The target is a DUF4440 domain-containing protein from Burkholderiaceae.

Target sequence: MQLNLPHVVAEVSAAFSAYERALADHDNFMINALFWQRPETVRYGVGDIQHGCDQIRAFRKTCPPVPQSRRLQRTVITTFGTDFATVSTEFISMETDQIGRQMQTWAKVGPDSQPEAGLHGGWRIVAAHVSQIDKP

Starting minibinder sequence: LSEKKRLTSEDLEEILREAMKIVGEEDEEFRRKMEEIIEAYKRGEIDYEEFFIRSLRAAYEFKDDDMEYARAVAKVILRVRKRLE

Computed backbone of the complex, before any changes:
């Protein structure tokens, strides 16, 4: 299994950037499209839990936008072969002293398994964890 | 993918007809939106990928931000697209 093949890293980076732009723009269509539309998909939020794409879509309908000052730092993309990746990042904003942490598992799913996901090479979030800690 | 076969006018008419059945055959605002997307594709202003995104987004937005309508329209477009392969 080859790690961090340059073209695979580029694909995942593009998909992750699209997700982050959708988040910043409060674009629920693109946010939902970049999550795997399956019952196996899991999101653990700072204060909530979603099992399955139905719960994630319901969460997004009530989720407020992220702060405009939100910035990422220390983003790490790791790819395993051509179809699996992790993306980890930290996020900060002027609205809080907390540091957010975001870990995502990405898989390359075909358009036949998630028709609306025929973009970004089929890369979709299959698991996500978001947490916060206080700055020292 | 833009070098692959393009959707024909007949393909686009089928997509519009089926999308109207999904979203609402009397929804003239949705029809107008889809026609705008189709014309942009025919003129070469957008490629297949952008046509696909905009069509799904329109179904999503016109049906109360509901991904199930976007998924239904996606299935139509992908079915038509597979015939070109």
């Amino acid at each position: 299994m080859q790690l961090n093949l340059p073209h695979v890293v580029a694909e995942v980076s593009a998909a992750f950037s699209a997700y982050e732009r959708a988040l910043a723009d409060h674009d629920n269509f693109m946010i939902n499209a970049l999550f795997w539309q399956r019952p196996e998909t899991v999101r653990y939020g700072v204060g909530d839990i979603q099992h399955g794409c139905d719960q994630i879509r319901a969460f997004r309908k009530t989720c407020p936008p992220v702060p405009q000052s939100r910035r990422l730092q220390r983003t790490v993309i790791t790819t395993f072969g051509t179809d699996f990746a992790t993306v980890s990042t930290e996020f900060i904003s002027m609205e809080t002293d907390q540091i957010g942490r975001q870990m995502q598992t990405w898989a390359k799913v075909g358009p036949d398994s998630q028709p609306e996901a025929g973009l970004h090479g089929g890369w979709r979030i299959v698991a996500a964890h978001v947490s916060q800690i206080d700055k020292p | 993918l833009s070098e692959k076969k393009r959707l024909t006018s007949e393909d686009l008419e089928e997509i519009l007809r089926e999308a109207m059945k999904i979203v609402g055959e009397e929804d003239e605002e949705f029809r107008r939106k889809m026609e705008e997307i189709i014309e942009a594709y025919k003129r070469g202003e957008i490629d297949y990928e952008e046509f696909f995104i905009r069509s799904l987004r329109a179904a999503y937005e016109f049906k109360d931000d509901d991904m199930e309508y976007a998924r239904a329209v996606a299935k139509v477009i992908l079915r038509v697209r597979k015939r070109l392969e």

All structures and changes in binding described here are computed, and none has been confirmed by measurement.

## Variant 1: R57Y

Is R57Y bad news for binding? Yes, the prediction is far worse. Binder R57, on helix 3, forms a salt bridge with target D27 and lies against target F29. With tyrosine there, the binder cannot be placed reliably on the target. A ring could in principle still meet F29, but it has no positive charge for D27, which is the likely problem.

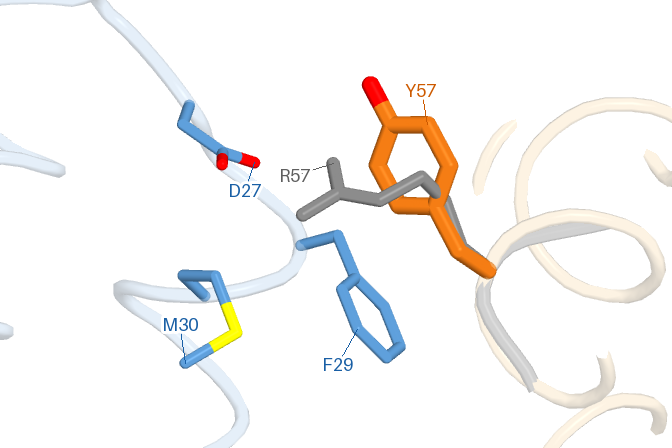
R57Y is laid onto the earlier pose, with the old side chain gray, the new one orange and target D27, F29 and M30 blue. In every panel, a dashed line is a polar contact in that particular model; only those that persist from model to model count as bonds in the text.

## Variant 2: R57E

Does R57E improve complementarity at the interface? No, predicted binding worsens greatly, and no dependable binding mode emerges. Glutamate would put a negative charge beside target D27, probably turning an attraction into a repulsion.

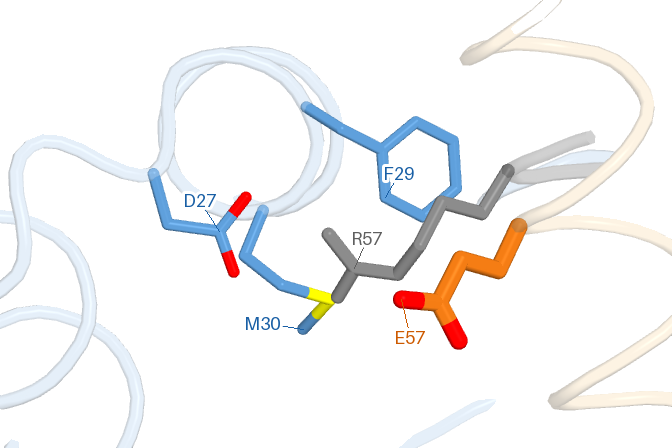
R57E is overlaid on the earlier pose near target D27, F29 and M30.

## Variant 3: L78Y

Relative to the best design so far, is the L78Y variant a tighter or a looser binder? Tighter, by prediction, and the substitution is carried forward. Binder L78, on helix 4, rests against target P115, whereas tyrosine only grazes target P111 and D112. A larger side chain with a polar tip may suit this stretch of the target, but such light contacts do not explain the gain.

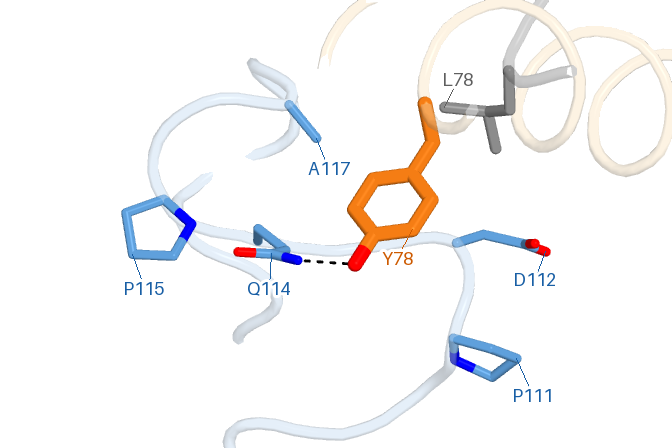
L78Y is shown with target P111, D112, Q114, P115 and A117.

## Variant 4: K75H

Does K75H help, hurt or make no difference? It is predicted to hurt badly, leaving the binder's placement uncertain. Binder K75, on helix 4, touches target P115 in the starting design but has no lasting contact once Y78 is present. Histidine is shorter and mostly uncharged, so it may forfeit a loose attraction to nearby target D112, though no salt bridge supports that inference.

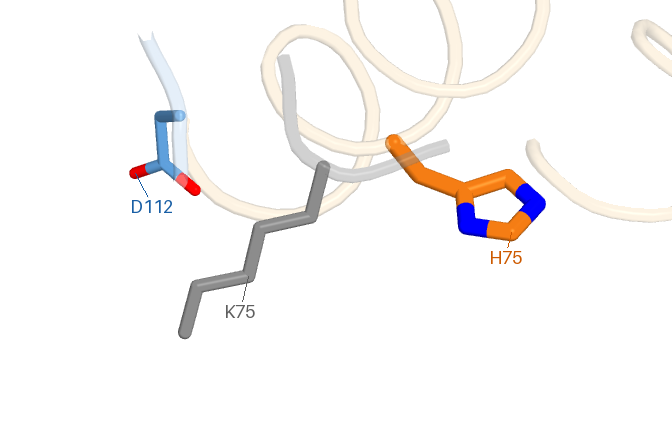
K75H is superimposed on the earlier pose near target D112.

## Variant 5: A70G

Is the A70G variant a stronger binder? No, it is expected to be far weaker. Binder A70, on helix 4, brushes target F29, and glycine loses even that touch. This seems too little to account for so large a drop. Glycine also makes the backbone more flexible and may destabilize the helix.

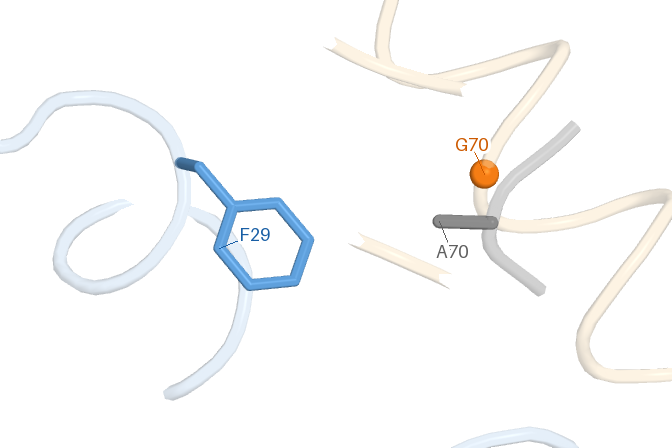
A70G is shown beside target F29.

## Variant 6: R71V

Is R71V bad news for the interaction? No, it is predicted to be neither good nor bad, and it is not kept. Binder R71, on helix 4, leans on target loop residue Q37, and valine does the same. That contact apparently needs neither the length nor the charge of arginine.

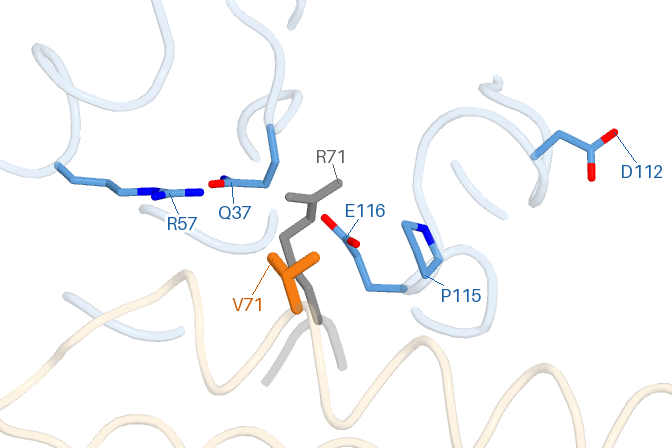
R71V is shown with target Q37, R57, D112, P115 and E116.

## Variant 7: K4Y

Does K4Y improve the fit to the target? No, computed binding is about unchanged, and lysine stays. Neither residue holds a contact with the target from this binder loop. Elsewhere, binder Y78 settles against target P115, without any evident benefit.

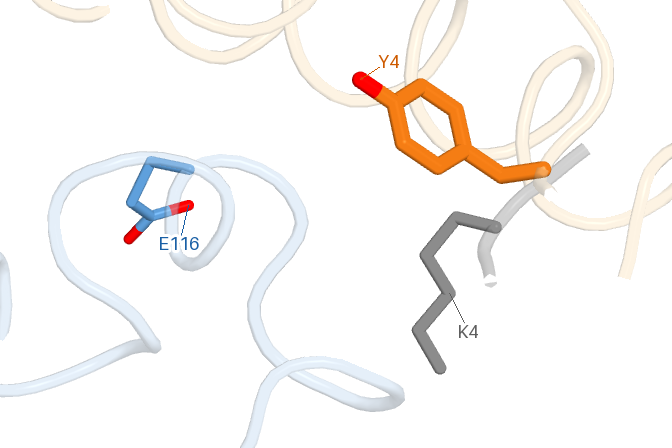
K4Y is shown near target E116.

## Variant 8: R57Y

With Y78 now in the binder, does R57Y make binding tighter or looser? Far looser, according to the prediction. Arginine still pairs with target D27 and covers part of target F29, and tyrosine again yields no trustworthy complex. The gain at position 78 evidently does not make this arginine dispensable.

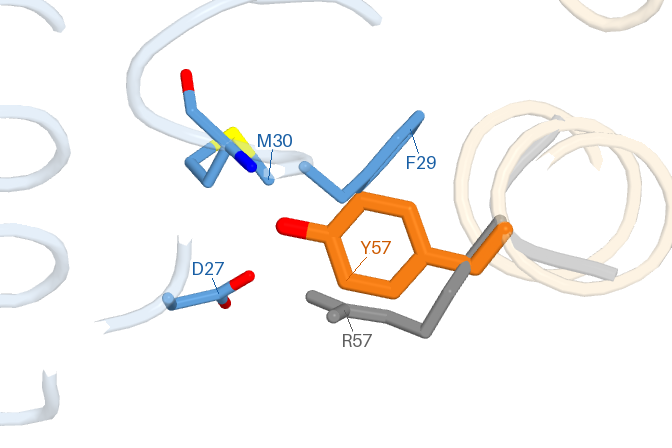
R57Y is laid onto the earlier design's pose beside target D27, F29 and M30.

## Variant 9: Y48N

How does Y48N rate: helpful, harmful or neutral? Harmful to predicted binding. Neither tyrosine nor asparagine at this helix 3 position touches the target consistently. Yet binder E68 loses its salt bridge with target R57, and binder R71 loses its contact with target Q37. These indirect effects suggest that the aromatic ring helps maintain the binder's shape or its seating on the target.

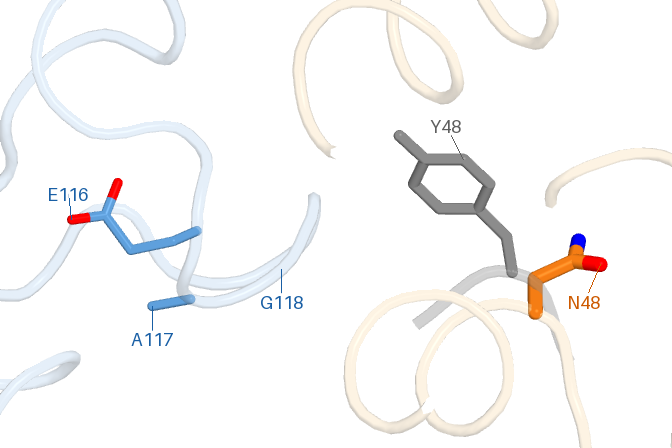
Y48N is shown with target E116, A117 and G118.

## Variant 10: K75L

Does K75L give a stronger binder? No, it is modelled as much weaker, with no well-defined bound position. Binder K75 has no persistent target partner, so the contacts leave this unexplained. Leucine suits helices but fails as histidine does, which suggests that lysine's charge or reach matters, either near the target or within the binder.

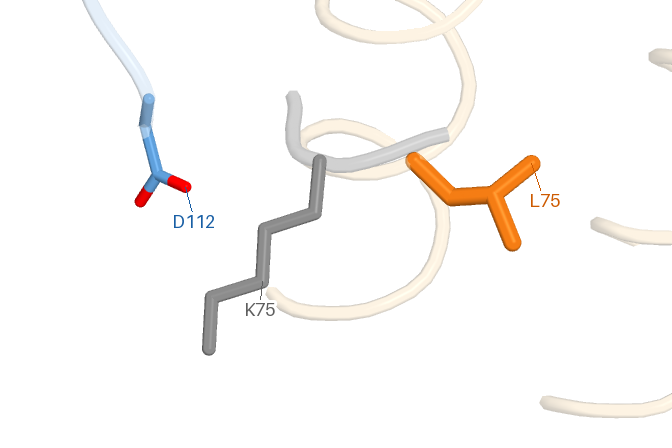
K75L is overlaid on the earlier pose near target D112.

## Variant 11: R57I

Would R57I be bad news for binding? Yes, predicted binding falls sharply, and the binder finds no convincing placement. Isoleucine offers a hydrophobic surface for target F29 but cannot replace the salt bridge to target D27. Aromatic, acidic and aliphatic replacements all fare badly, pointing to a need for a long, positively charged side chain.

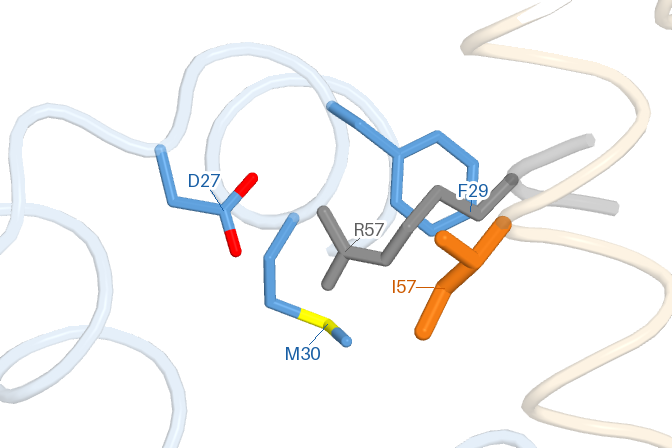
R57I is superimposed on the earlier pose with target D27, F29 and M30.

## Variant 12: D65N

Does D65N make the interface more complementary? No, modelled binding stays about level, and aspartate is retained. Binder D65, in the loop between helices 3 and 4, makes glancing contact with target K61, which asparagine does not sustain. Neither the charge nor the touch seems to contribute much.

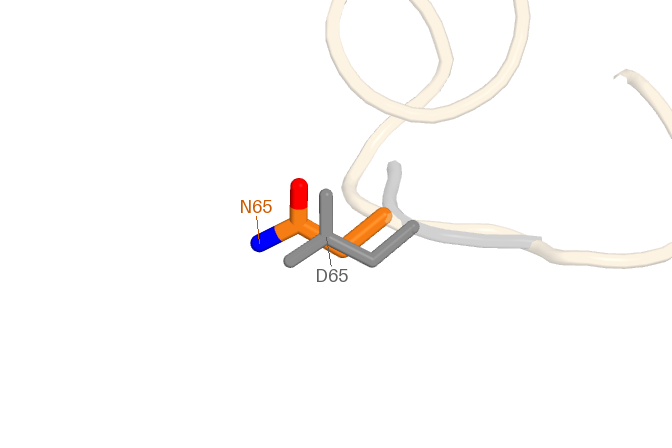
D65N is shown with no target residue close enough to be drawn.

## Variant 13: I53Y

Is the I53Y variant tighter or looser than the best design so far? It is predicted to be looser. Binder I53, on helix 3, nestles against target L119. Tyrosine keeps that contact and also reaches target F29 and M30, so touching more residues does not ensure a better fit. Its bulk may crowd this hydrophobic patch, or its hydroxyl may be buried without a partner.

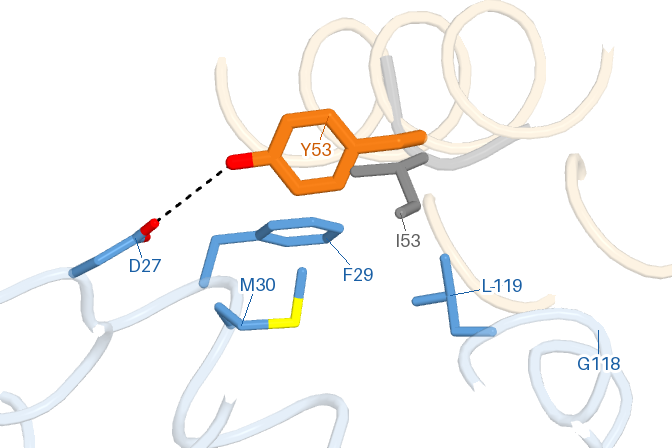
I53Y is shown with target D27, F29, M30, G118 and L119.

## Variant 14: Y60W

Does Y60W help, hurt or leave binding alone? It hurts, as computed. Binder Y60, on helix 3, sits against target F29, and tryptophan keeps that contact while extending to target N28. No lost contact explains the decline. The larger ring may fit less comfortably, or the tyrosine hydroxyl may be missed.

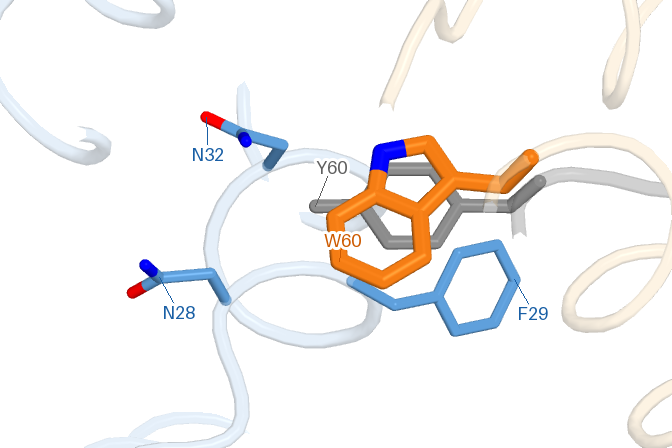
Y60W is shown with target N28, F29 and N32.

## Variant 15: A74Y

Is binding stronger with A74Y? No, it is predicted to be far weaker, and the arrangement of the complex becomes unreliable. Binder A74, on helix 4, has no stable target contact in the best design so far, but that need not mean there is room to spare. A tyrosine ring could collide with the target around P111 and D112 or disturb the binder's own packing.

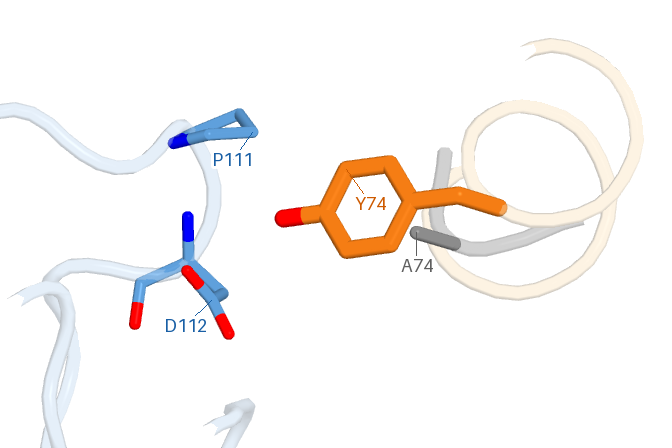
A74Y is laid onto the earlier pose near target P111 and D112.

## Variant 16: E68D

Is E68D bad news for binding? No, the prediction is good news, and D68 joins Y78 in the best design so far. Both acids form a salt bridge from binder helix 4 to R57 on a target helix. Aspartate is one methylene shorter and may hold the pair at a better distance, or give up less freedom on binding. The contacts alone do not distinguish the two.

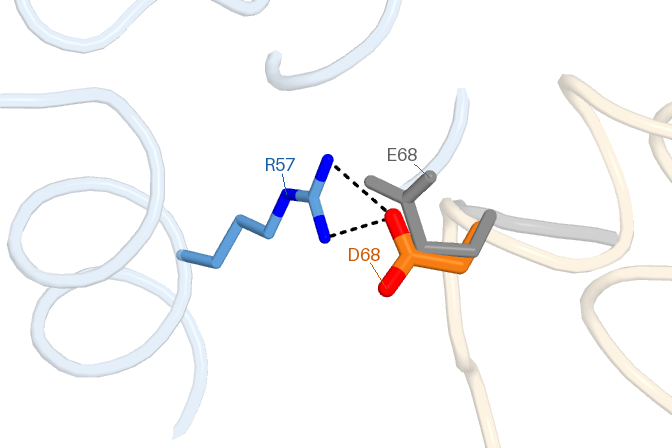
E68D is shown beside target R57.

## Variant 17: L56Q

Does L56Q improve complementarity with the target? No, expected binding is much the same, and leucine remains. Both side chains reach from binder helix 3 to target F29. Glutamine's methylene groups probably supply enough nonpolar surface to stand in for leucine.

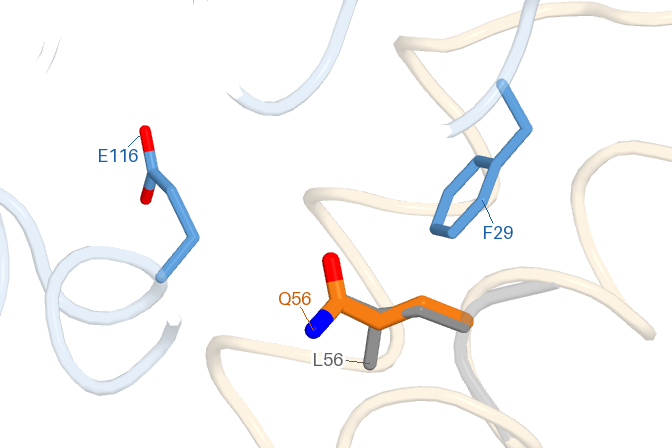
L56Q is shown with target F29 and E116.

## Variant 18: R71L

Compared with the best design so far, does the R71L variant bind more tightly or more loosely? More tightly, by prediction, and the substitution is kept. With D68 present, binder R71 touches target Q37 and E116 but also sits close to the positive charge of target R57. Leucine keeps only the Q37 contact and removes that repulsion. The gain comes despite changes elsewhere: binder F52 loses contact with target E116, binder A74 parts from target P115 and E116, and binder E85 approaches the like-charged target E116.

Relief of repulsion is a plausible reason, but R71V also removes the charge and is neutral. That variant has E68, in a design where the close approach to target R57 is not seen. Leucine also favors helices more than valine does, so the background, the side chain or both may account for the difference.

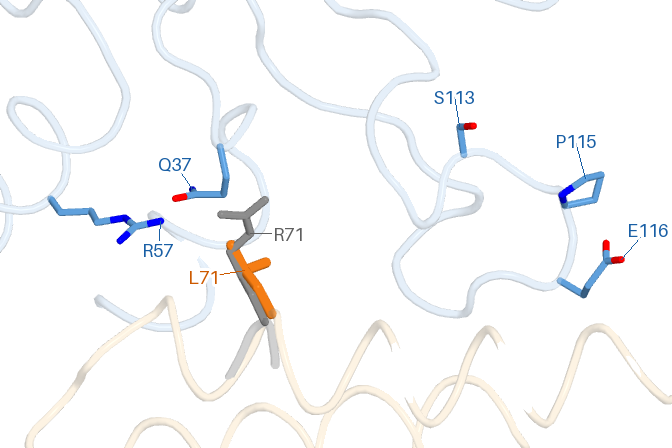
R71L is shown with target Q37, R57, S113, P115 and E116.

## The resulting design

The best design overall is E68D/R71L/L78Y, which has a confidently modelled interface and is predicted to bind far better than the start.

Final sequence: LSEKKRLTSEDLEEILREAMKIVGEEDEEFRRKMEEIIEAYKRGEIDYEEFFIRSLRAAYEFKDDDMDYALAVAKVIYRVRKRLE

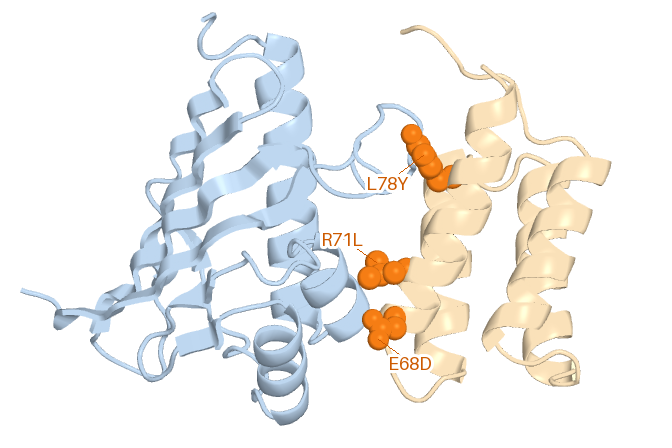
The whole final complex is shown with the target pale blue, the binder pale orange and the side chains that differ from the start as orange spheres.

## What this target wants

The predictions favor a binder that surrounds target F29 and covers target L119 with nonpolar surface. Binder L56, R57, Y60 and M67 gather around F29, while binder F52 and I53 meet L119. Position 56 tolerates glutamine, but isoleucine at 53 and tyrosine at 60 do better than the larger replacements tried. F52 and M67 are untested, so their roles rest on modelled contacts alone.

Salt bridges flank this patch. The predictions strongly favor arginine at binder position 57, facing target D27, and prefer aspartate to glutamate at binder position 68, facing target R57. They also favor leucine at binder position 71 against target Q37, and tyrosines at binder positions 48 and 78. In the final complex both tyrosines lie against target A117, and Y48 hydrogen-bonds to the backbone of target E116.

The changes to avoid, on these predictions, are removing the positive side chains at binder positions 57 and 75, adding bulky rings at 53, 60 or 74, and putting glycine at 70 or asparagine at 48. Several of these positions show little direct contact when tested, so a sparse set of contacts does not make a residue safe to replace.